# Shaping a nanobody against RNA polymerase subunit G

Our target was DNA-directed RNA polymerase subunit G from a Candidatus Helarchaeota archaeon.

Target sequence: MLELTGTIDKIEKSNISNVDLISMTTKDNQSKLTLELVKDINPFKEAAPIKIIFDTNPAKGDTQKLILNGYIYSIDKSDDLNKILISIGGLQLKIETPNEYDDFKTKKDLNIQFF

Starting nanobody: QVQLQESGGGLVQAGGSLRLSCAASGNTFNIYVTGWYRQAPGKERELVASILSDGSTRYADSVKGRFTISRDNAKNTVYLQMNSLKPEDTAVYYCAALVLDDDDDNPNVIVLQLYWGQGTQVTVSS

Structure prediction before any mutation:
Amino acid sequence: MLELTGTIDKIEKSNISNVDLISMTTKDNQSKLTLELVKDINPFKEAAPIKIIFDTNPAKGDTQKLILNGYIYSIDKSDDLNKILISIGGLQLKIETPNEYDDFKTKKDLNIQFF
Amino acid sequence: QVQLQESGGGLVQAGGSLRLSCAASGNTFNIYVTGWYRQAPGKERELVASILSDGSTRYADSVKGRFTISRDNAKNTVYLQMNSLKPEDTAVYYCAALVLDDDDDNPNVIVLQLYWGQGTQVTVSS
């Protein structure tokens, strides 16, 4: 299980009609996440806090805003920055982080919960 | 729940064409994105093309100009037209659909579930 906390920086239109880009920065300011999400169902607000939990079954009565299933198809490791690309049915979640997460591997399916 | 059935795969000579079909059944009114993926032996599964509910499309660089994704809403079917096929296109092709599910236990939560088809083999001979 991995938990990230941070803030929603910006919600802007993508190149794809009806798809928003949601930019998030972790609390330690070390990692950036960019989520593509269909505008009609986007529950997020700019400047709001966000908590993201990976690979844990949703609990009954929790306060999740969004639950996704994703597939890790790319992990690009460089000296200072890892780029993790997760497909959500053809939409993307990108994670740019100096951290390595032992549980993240290509070909892995993930449950992703946003609070 | 959504069920996906791929068809249209087969053996084709290099330079040839095939059209794959992905027929969706069940609760199809909440499909937001349908994508085609492929997996060659010993390789990672990769996204090939996707189509959103508004008709917007996205393609992998390796197939741009050769493959076209399209949808027939009356038939709940997504197509992948594959032209100018190369041996490197040989793979099992899967369709996947991103579906908004209802959660009776947490009705305020948005759940996007990914459903996969069983796959169809495409083989391109030289």

The structures were computed, not measured, so please take every effect on binding as a prediction.

## CDR3 and the target's strand

Round 1 made the replacement Leu112Ile in the binder's CDR3, numbering sequentially along each chain. Leu112 rested against target Ile41, Leu66 and Leu68, and its backbone hydrogen-bonded to that of target Ile67 and Asn69. So, this variant versus the starting design, our template: it was predicted to bind more weakly. No reliable bound arrangement emerged. Isoleucine branches closer to the backbone than leucine, which suggests that shape mattered here as well as hydrophobicity.

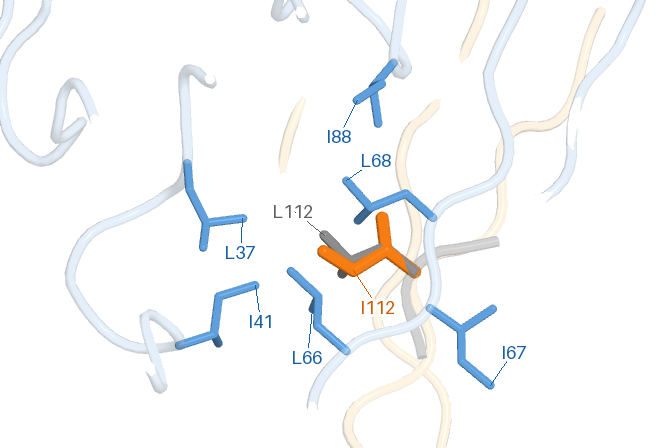
Leu112Ile, with the old side chain gray, the new one orange, and target residues including Ile41, Leu66 and Leu68 blue. Only one of the repeated predictions is pictured each time, with dashes for its possible hydrogen bonds; some don't hold up in repeat predictions, and the text doesn't count them.

Round 2 combined Leu52Asn and Asp54Glu in CDR2 with Ile110Arg in CDR3. Leu52 touched target Ile16, and Asp54 hydrogen-bonded to target Ser17. Ile110 lay against target Ile41, Pro43 and Leu66, pairing its backbone with Lys65 and Ile67. For this variant, predicted affinity declined, and its placement was uncertain. Putting polar groups against hydrophobic surfaces may have been costly, but we cannot single out one replacement.

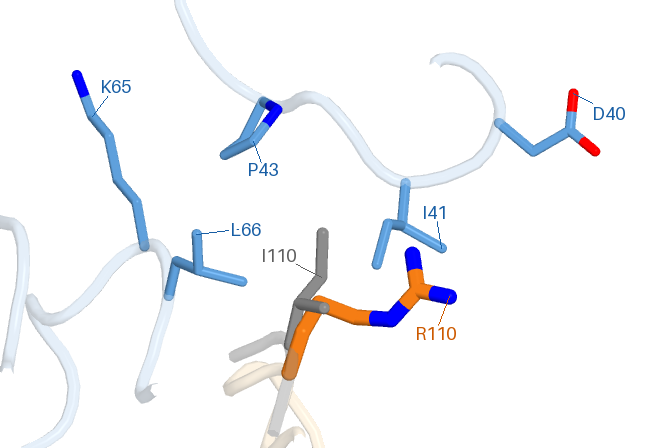
Ile110Arg beside target Ile41, Pro43, Lys65 and Leu66.

Round 3 tried Leu114Phe in CDR3, where the leucine only grazed target Asn69 and Gly89. The computed verdict: probably a neutral change, and the template stayed. The ring settled on target Gly89, and binder Leu52 reached target Val19. Extra contact alone was apparently not enough.

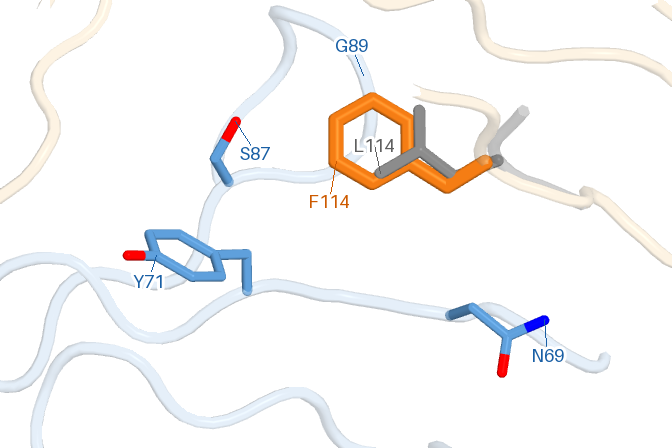
Leu114Phe near target Asn69, Tyr71, Ser87 and Gly89.

## CDR2 and the loop around target Ile16

Round 4 brought Ser56Gly, at a CDR2 serine that brushed target Ile16 and Ser17. So, Ser56Gly versus the template: it was predicted to bind tighter, and it became the new template. The glycine had no lasting target contact. Elsewhere, binder Asn106 and Val109 met target Gly61, while binder Glu44 let go of target Thr106 and Lys107. Glycine may have eased the CDR2 turn, but the contacts offered no clear explanation.

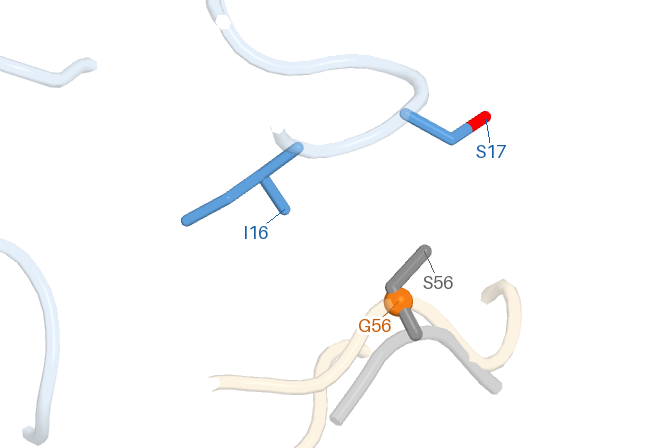
Ser56Gly beside target Ile16 and Ser17.

Round 5 tested Leu52Phe, where the leucine lay against target Ile16 and Val19. For this variant, predicted affinity improved, and the replacement was carried forward. Phenylalanine kept those partners and added target Leu91. Binder Ser53 and Asp54 also gained hydrogen bonds to target Asn18, although binder Leu47 and Asn106 lost contacts. The larger ring probably bridged the hydrophobic patch more fully.

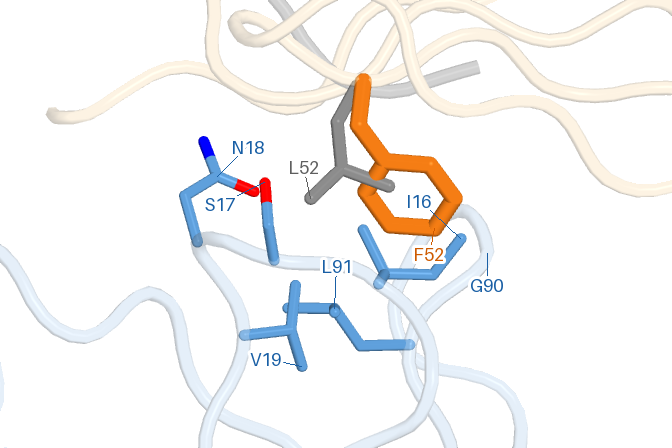
Leu52Phe among target Ile16, Asn18, Val19 and Leu91.

Round 6 made Arg58Ser. This CDR2 arginine leaned on target Ile16 and formed a salt bridge with target Glu36. The modelled verdict: probably a far worse binder. No dependable complex emerged. Serine is short and uncharged, so it presumably could supply neither the salt bridge nor the packing of arginine's long stem.

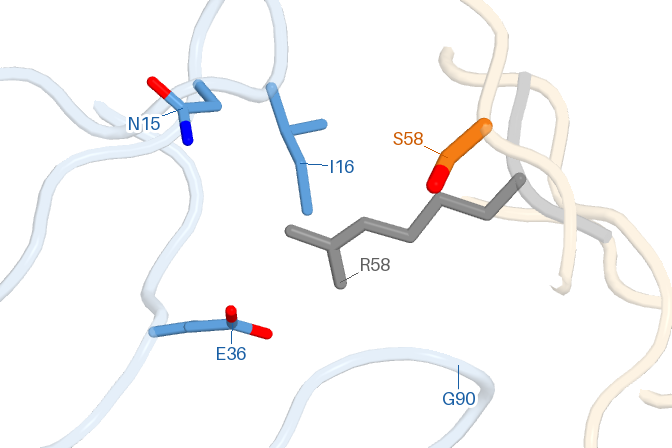
Arg58Ser with target Asn15, Ile16, Glu36 and Gly90.

## Around target Gly90 and Ile41

Round 7 joined Val33Phe in CDR1 with Ile110Pro and Val111Ile in CDR3. Val33 lightly touched target Gly89 and Leu91, and Val111 rested on target Ile67. Ile110 still had its backbone pairing and its contacts with target Ile41, Pro43 and Leu66. So, this variant versus the template: it was predicted to bind far more weakly. It could not be placed with confidence. A bulky ring at position 33 might have crowded the interface, but any of the replacements could have contributed.

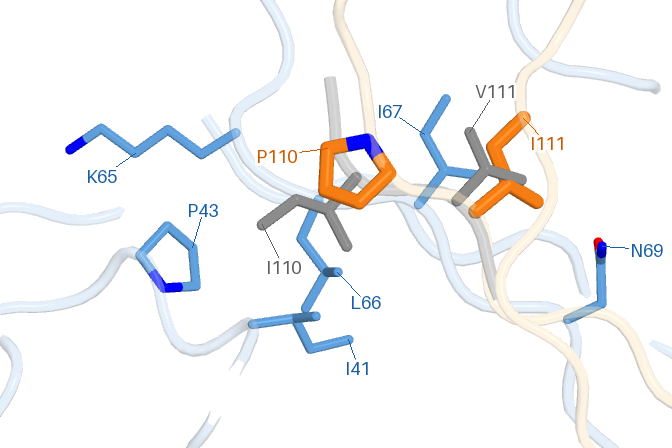
Ile110Pro and Val111Ile alongside target Ile41, Lys65, Leu66 and Ile67.

Round 8 tried Ile110Leu alone, at that same isoleucine against target Ile41, Pro43 and Leu66. For this variant, predicted affinity held steady, and the template was unchanged. Leucine preserved the backbone pairing but packed only against target Ile41. Binder Leu100 also reached that residue, while binder Leu98 lost target Ile88. Isoleucine's exact packing therefore seemed dispensable.

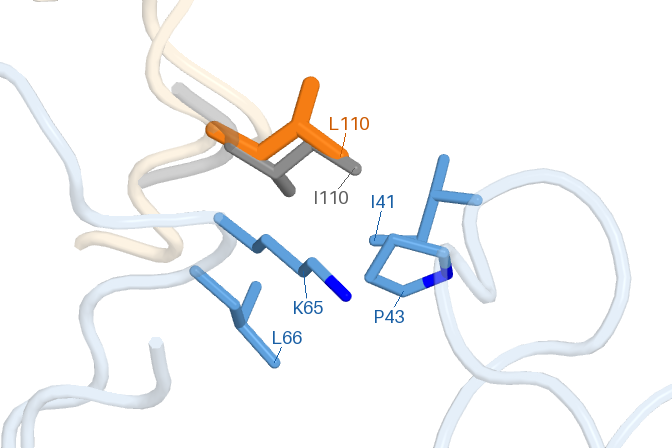
Ile110Leu beside target Ile41, Pro43, Lys65 and Leu66.

Round 9 made Arg58Gly, replacing the arginine that engaged target Ile16 and Glu36. The computed verdict: probably a much worse binder. There was no trustworthy bound structure. Serine and glycine now told the same story, suggesting that this position needed arginine's reach, its charge, or both.

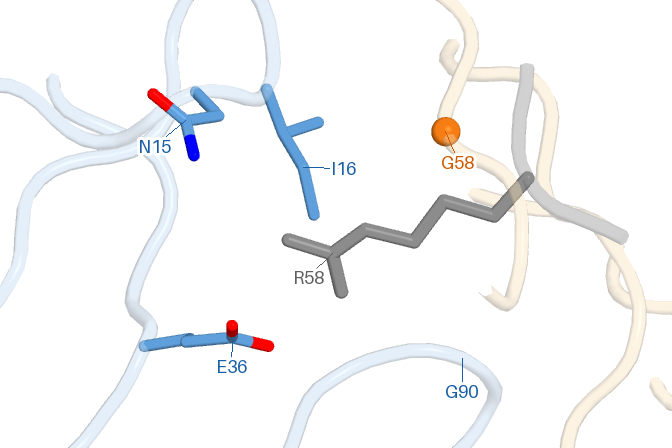
Arg58Gly with target Asn15, Ile16, Glu36 and Gly90.

Round 10 paired Val33Glu with Ile110Pro. Val33 skimmed target Gly89 and Leu91, while Ile110 touched target Ile41, Pro43 and Leu66 and bonded to the backbone of Lys65 and Ile67. So, this pair versus the template: it was predicted to bind far tighter, and it became the template.

Binder Glu33 lay against target Gly90 and hydrogen-bonded to its backbone. Binder Pro110 rested on target Lys65 and Leu66 and kept the backbone bond to Ile67. The bond to Lys65 disappeared, as fits proline's lack of an amide hydrogen. Binder Phe52, Leu100 and Asp105 gained contacts with target Gly90, Ile41 and Lys60, respectively. Glutamate may have satisfied a polar backbone group while proline stiffened CDR3. Notice that the same proline appeared in round 7, so its companions mattered, though neither replacement here was tested alone.

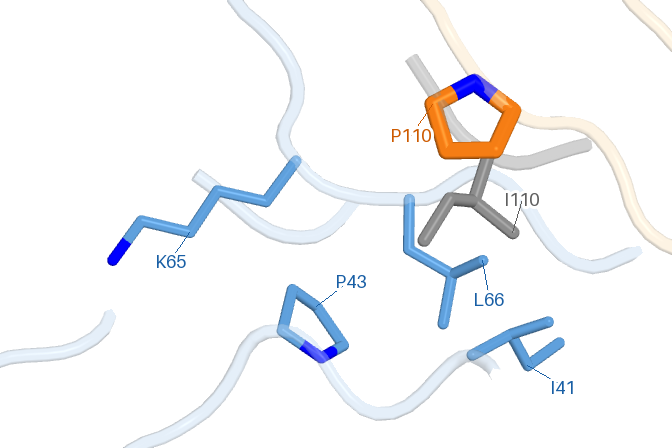
Ile110Pro beside target Ile41, Pro43, Lys65 and Leu66.

Round 11 combined Glu33Leu, Ser53Thr and Leu114Phe. Glu33 bonded to the backbone of target Gly90, Ser53 bonded to target Asn18, and Leu114 sat on target Gly89. For this variant, predicted affinity declined sharply. Leu33 touched target Leu91 instead, Thr53 had no stable partner, and Phe114 spread over target Asn69, Gly70 and Gly89. Since Leu114Phe had been neutral on an earlier template, the lost hydrogen bonds at positions 33 and 53 were the likelier cause.

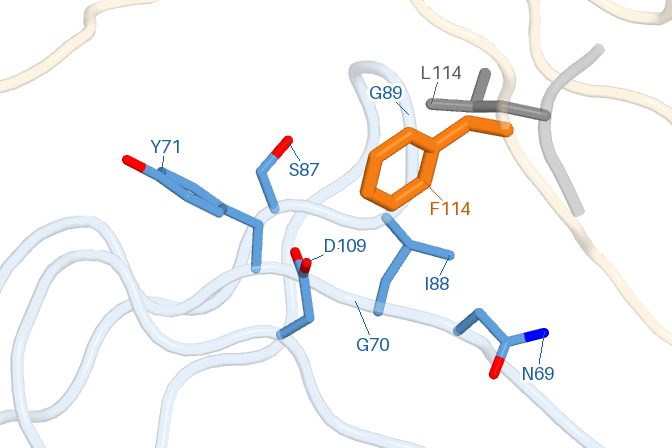
Leu114Phe near target Asn69, Gly70, Tyr71 and Gly89.

## The loop around target Asp62

Round 12 brought Phe29Ser in CDR1 together with Val109Asn and Gln113Gly in CDR3. Phe29 had no consistent target contact, Val109 lay against target Gln64 and Ile67, and Gln113 grazed target Asn69. The modelled verdict: probably a better binder, and all three entered the template.

Asn109 hydrogen-bonded to target Gln64 and the backbone of Asp62, and touched Thr63. Ser29 and Gly113 engaged the target no more than their predecessors had. Binder Leu112 gained target Ile88, while Glu33 lost its packing on target Gly90 but kept the hydrogen bond. An amide plausibly suited this polar loop, although the other replacements could have helped by altering the binder's loop shapes.

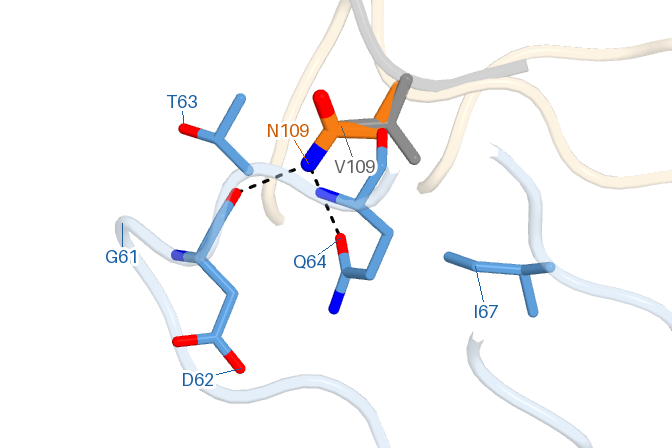
Val109Asn beside target Asp62, Thr63, Gln64 and Ile67.

## The surface between target Gly90 and Leu68

Round 13 tried Ser50Gly in CDR2, where the serine just reached target Gly90. So, Ser50Gly versus the template: it was predicted to bind more weakly. Glycine made no persistent contact, and binder Arg58 lost a hydrogen bond to target Asn15, although binder Tyr37 gained packing on target Gly89. The serine may have helped position its neighbours.

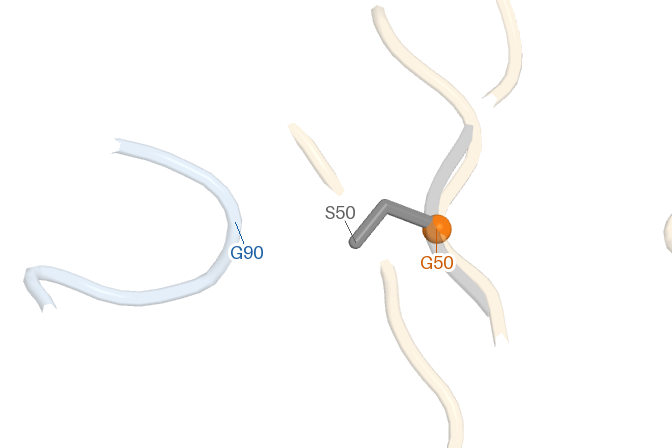
Ser50Gly beside target Gly90.

Round 14 made Leu100Arg, at a CDR3 leucine resting on target Ile41. For this variant, predicted affinity declined. Arginine only brushed that isoleucine, and binder Leu112 lost target Ile88. A charged side chain was probably a poorer cover for this hydrophobic surface.

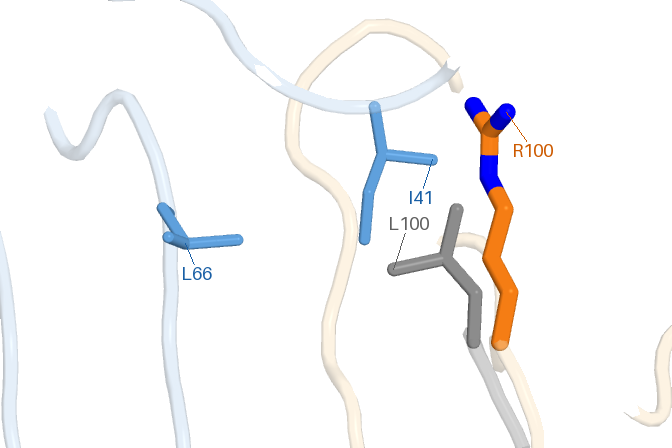
Leu100Arg near target Ile41 and Leu66.

Round 15 tested Leu112Tyr. The leucine sat among target Ile41, Leu68 and Ile88, with its backbone paired to Ile67 and Asn69. The computed verdict: probably a far worse binder. No convincing bound arrangement emerged. Tyrosine was likely too large or too polar, and together with the isoleucine in round 1, it suggested a pocket closely fitted to leucine.

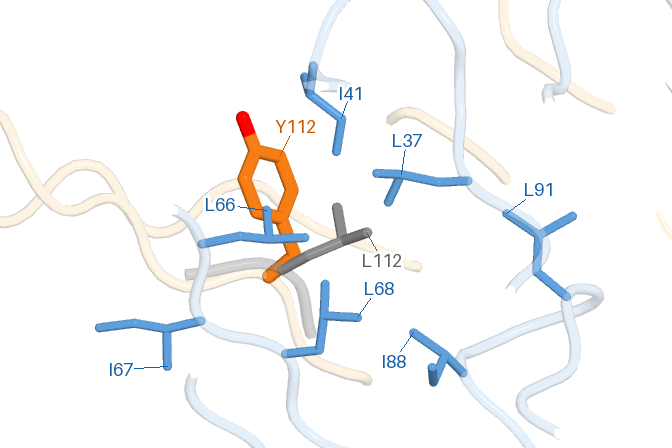
Leu112Tyr among target Ile41, Leu66, Leu68 and Ile88.

## The interface as a whole

The best design was the template from round 12, predicted to bind far better than the start, with a confidently modelled interface. It carried Phe29Ser, Val33Glu, Leu52Phe, Ser56Gly, Val109Asn, Ile110Pro and Gln113Gly.

Final nanobody: QVQLQESGGGLVQAGGSLRLSCAASGNTSNIYETGWYRQAPGKERELVASIFSDGGTRYADSVKGRFTISRDNAKNTVYLQMNSLKPEDTAVYYCAALVLDDDDDNPNNPVLGLYWGQGTQVTVSS

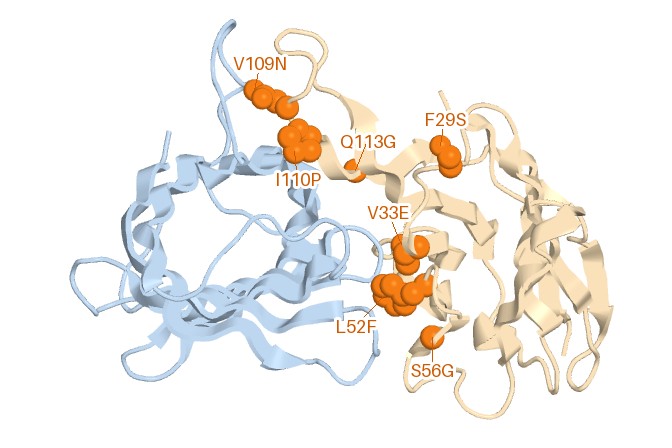
The final complex, with the target pale blue, the binder pale orange, and side chains that differ from the start as orange spheres.

So what did this target want? The predictions favored a CDR3 whose backbone paired with target Ile67 and Asn69, with leucine at binder position 112 in the adjoining hydrophobic pocket and another at 100 against target Ile41. In CDR2, they favored an aromatic ring at 52 across target Ile16, Val19 and Leu91, arginine at 58 opposite target Glu36, serine at 50 and glycine at 56.

They also favored hydrogen-bonding side chains facing the target's loops: binder Glu33 at target Gly90, Ser53 at target Asn18, and Asn109 at target Asp62 and Gln64. That evidence, like the case for proline at 110, came only from combined replacements.

The predictions argued against shortening binder Arg58, reshaping Leu112, or putting charge against target Ile41, and they gave no reward for extra bulk at binder position 114.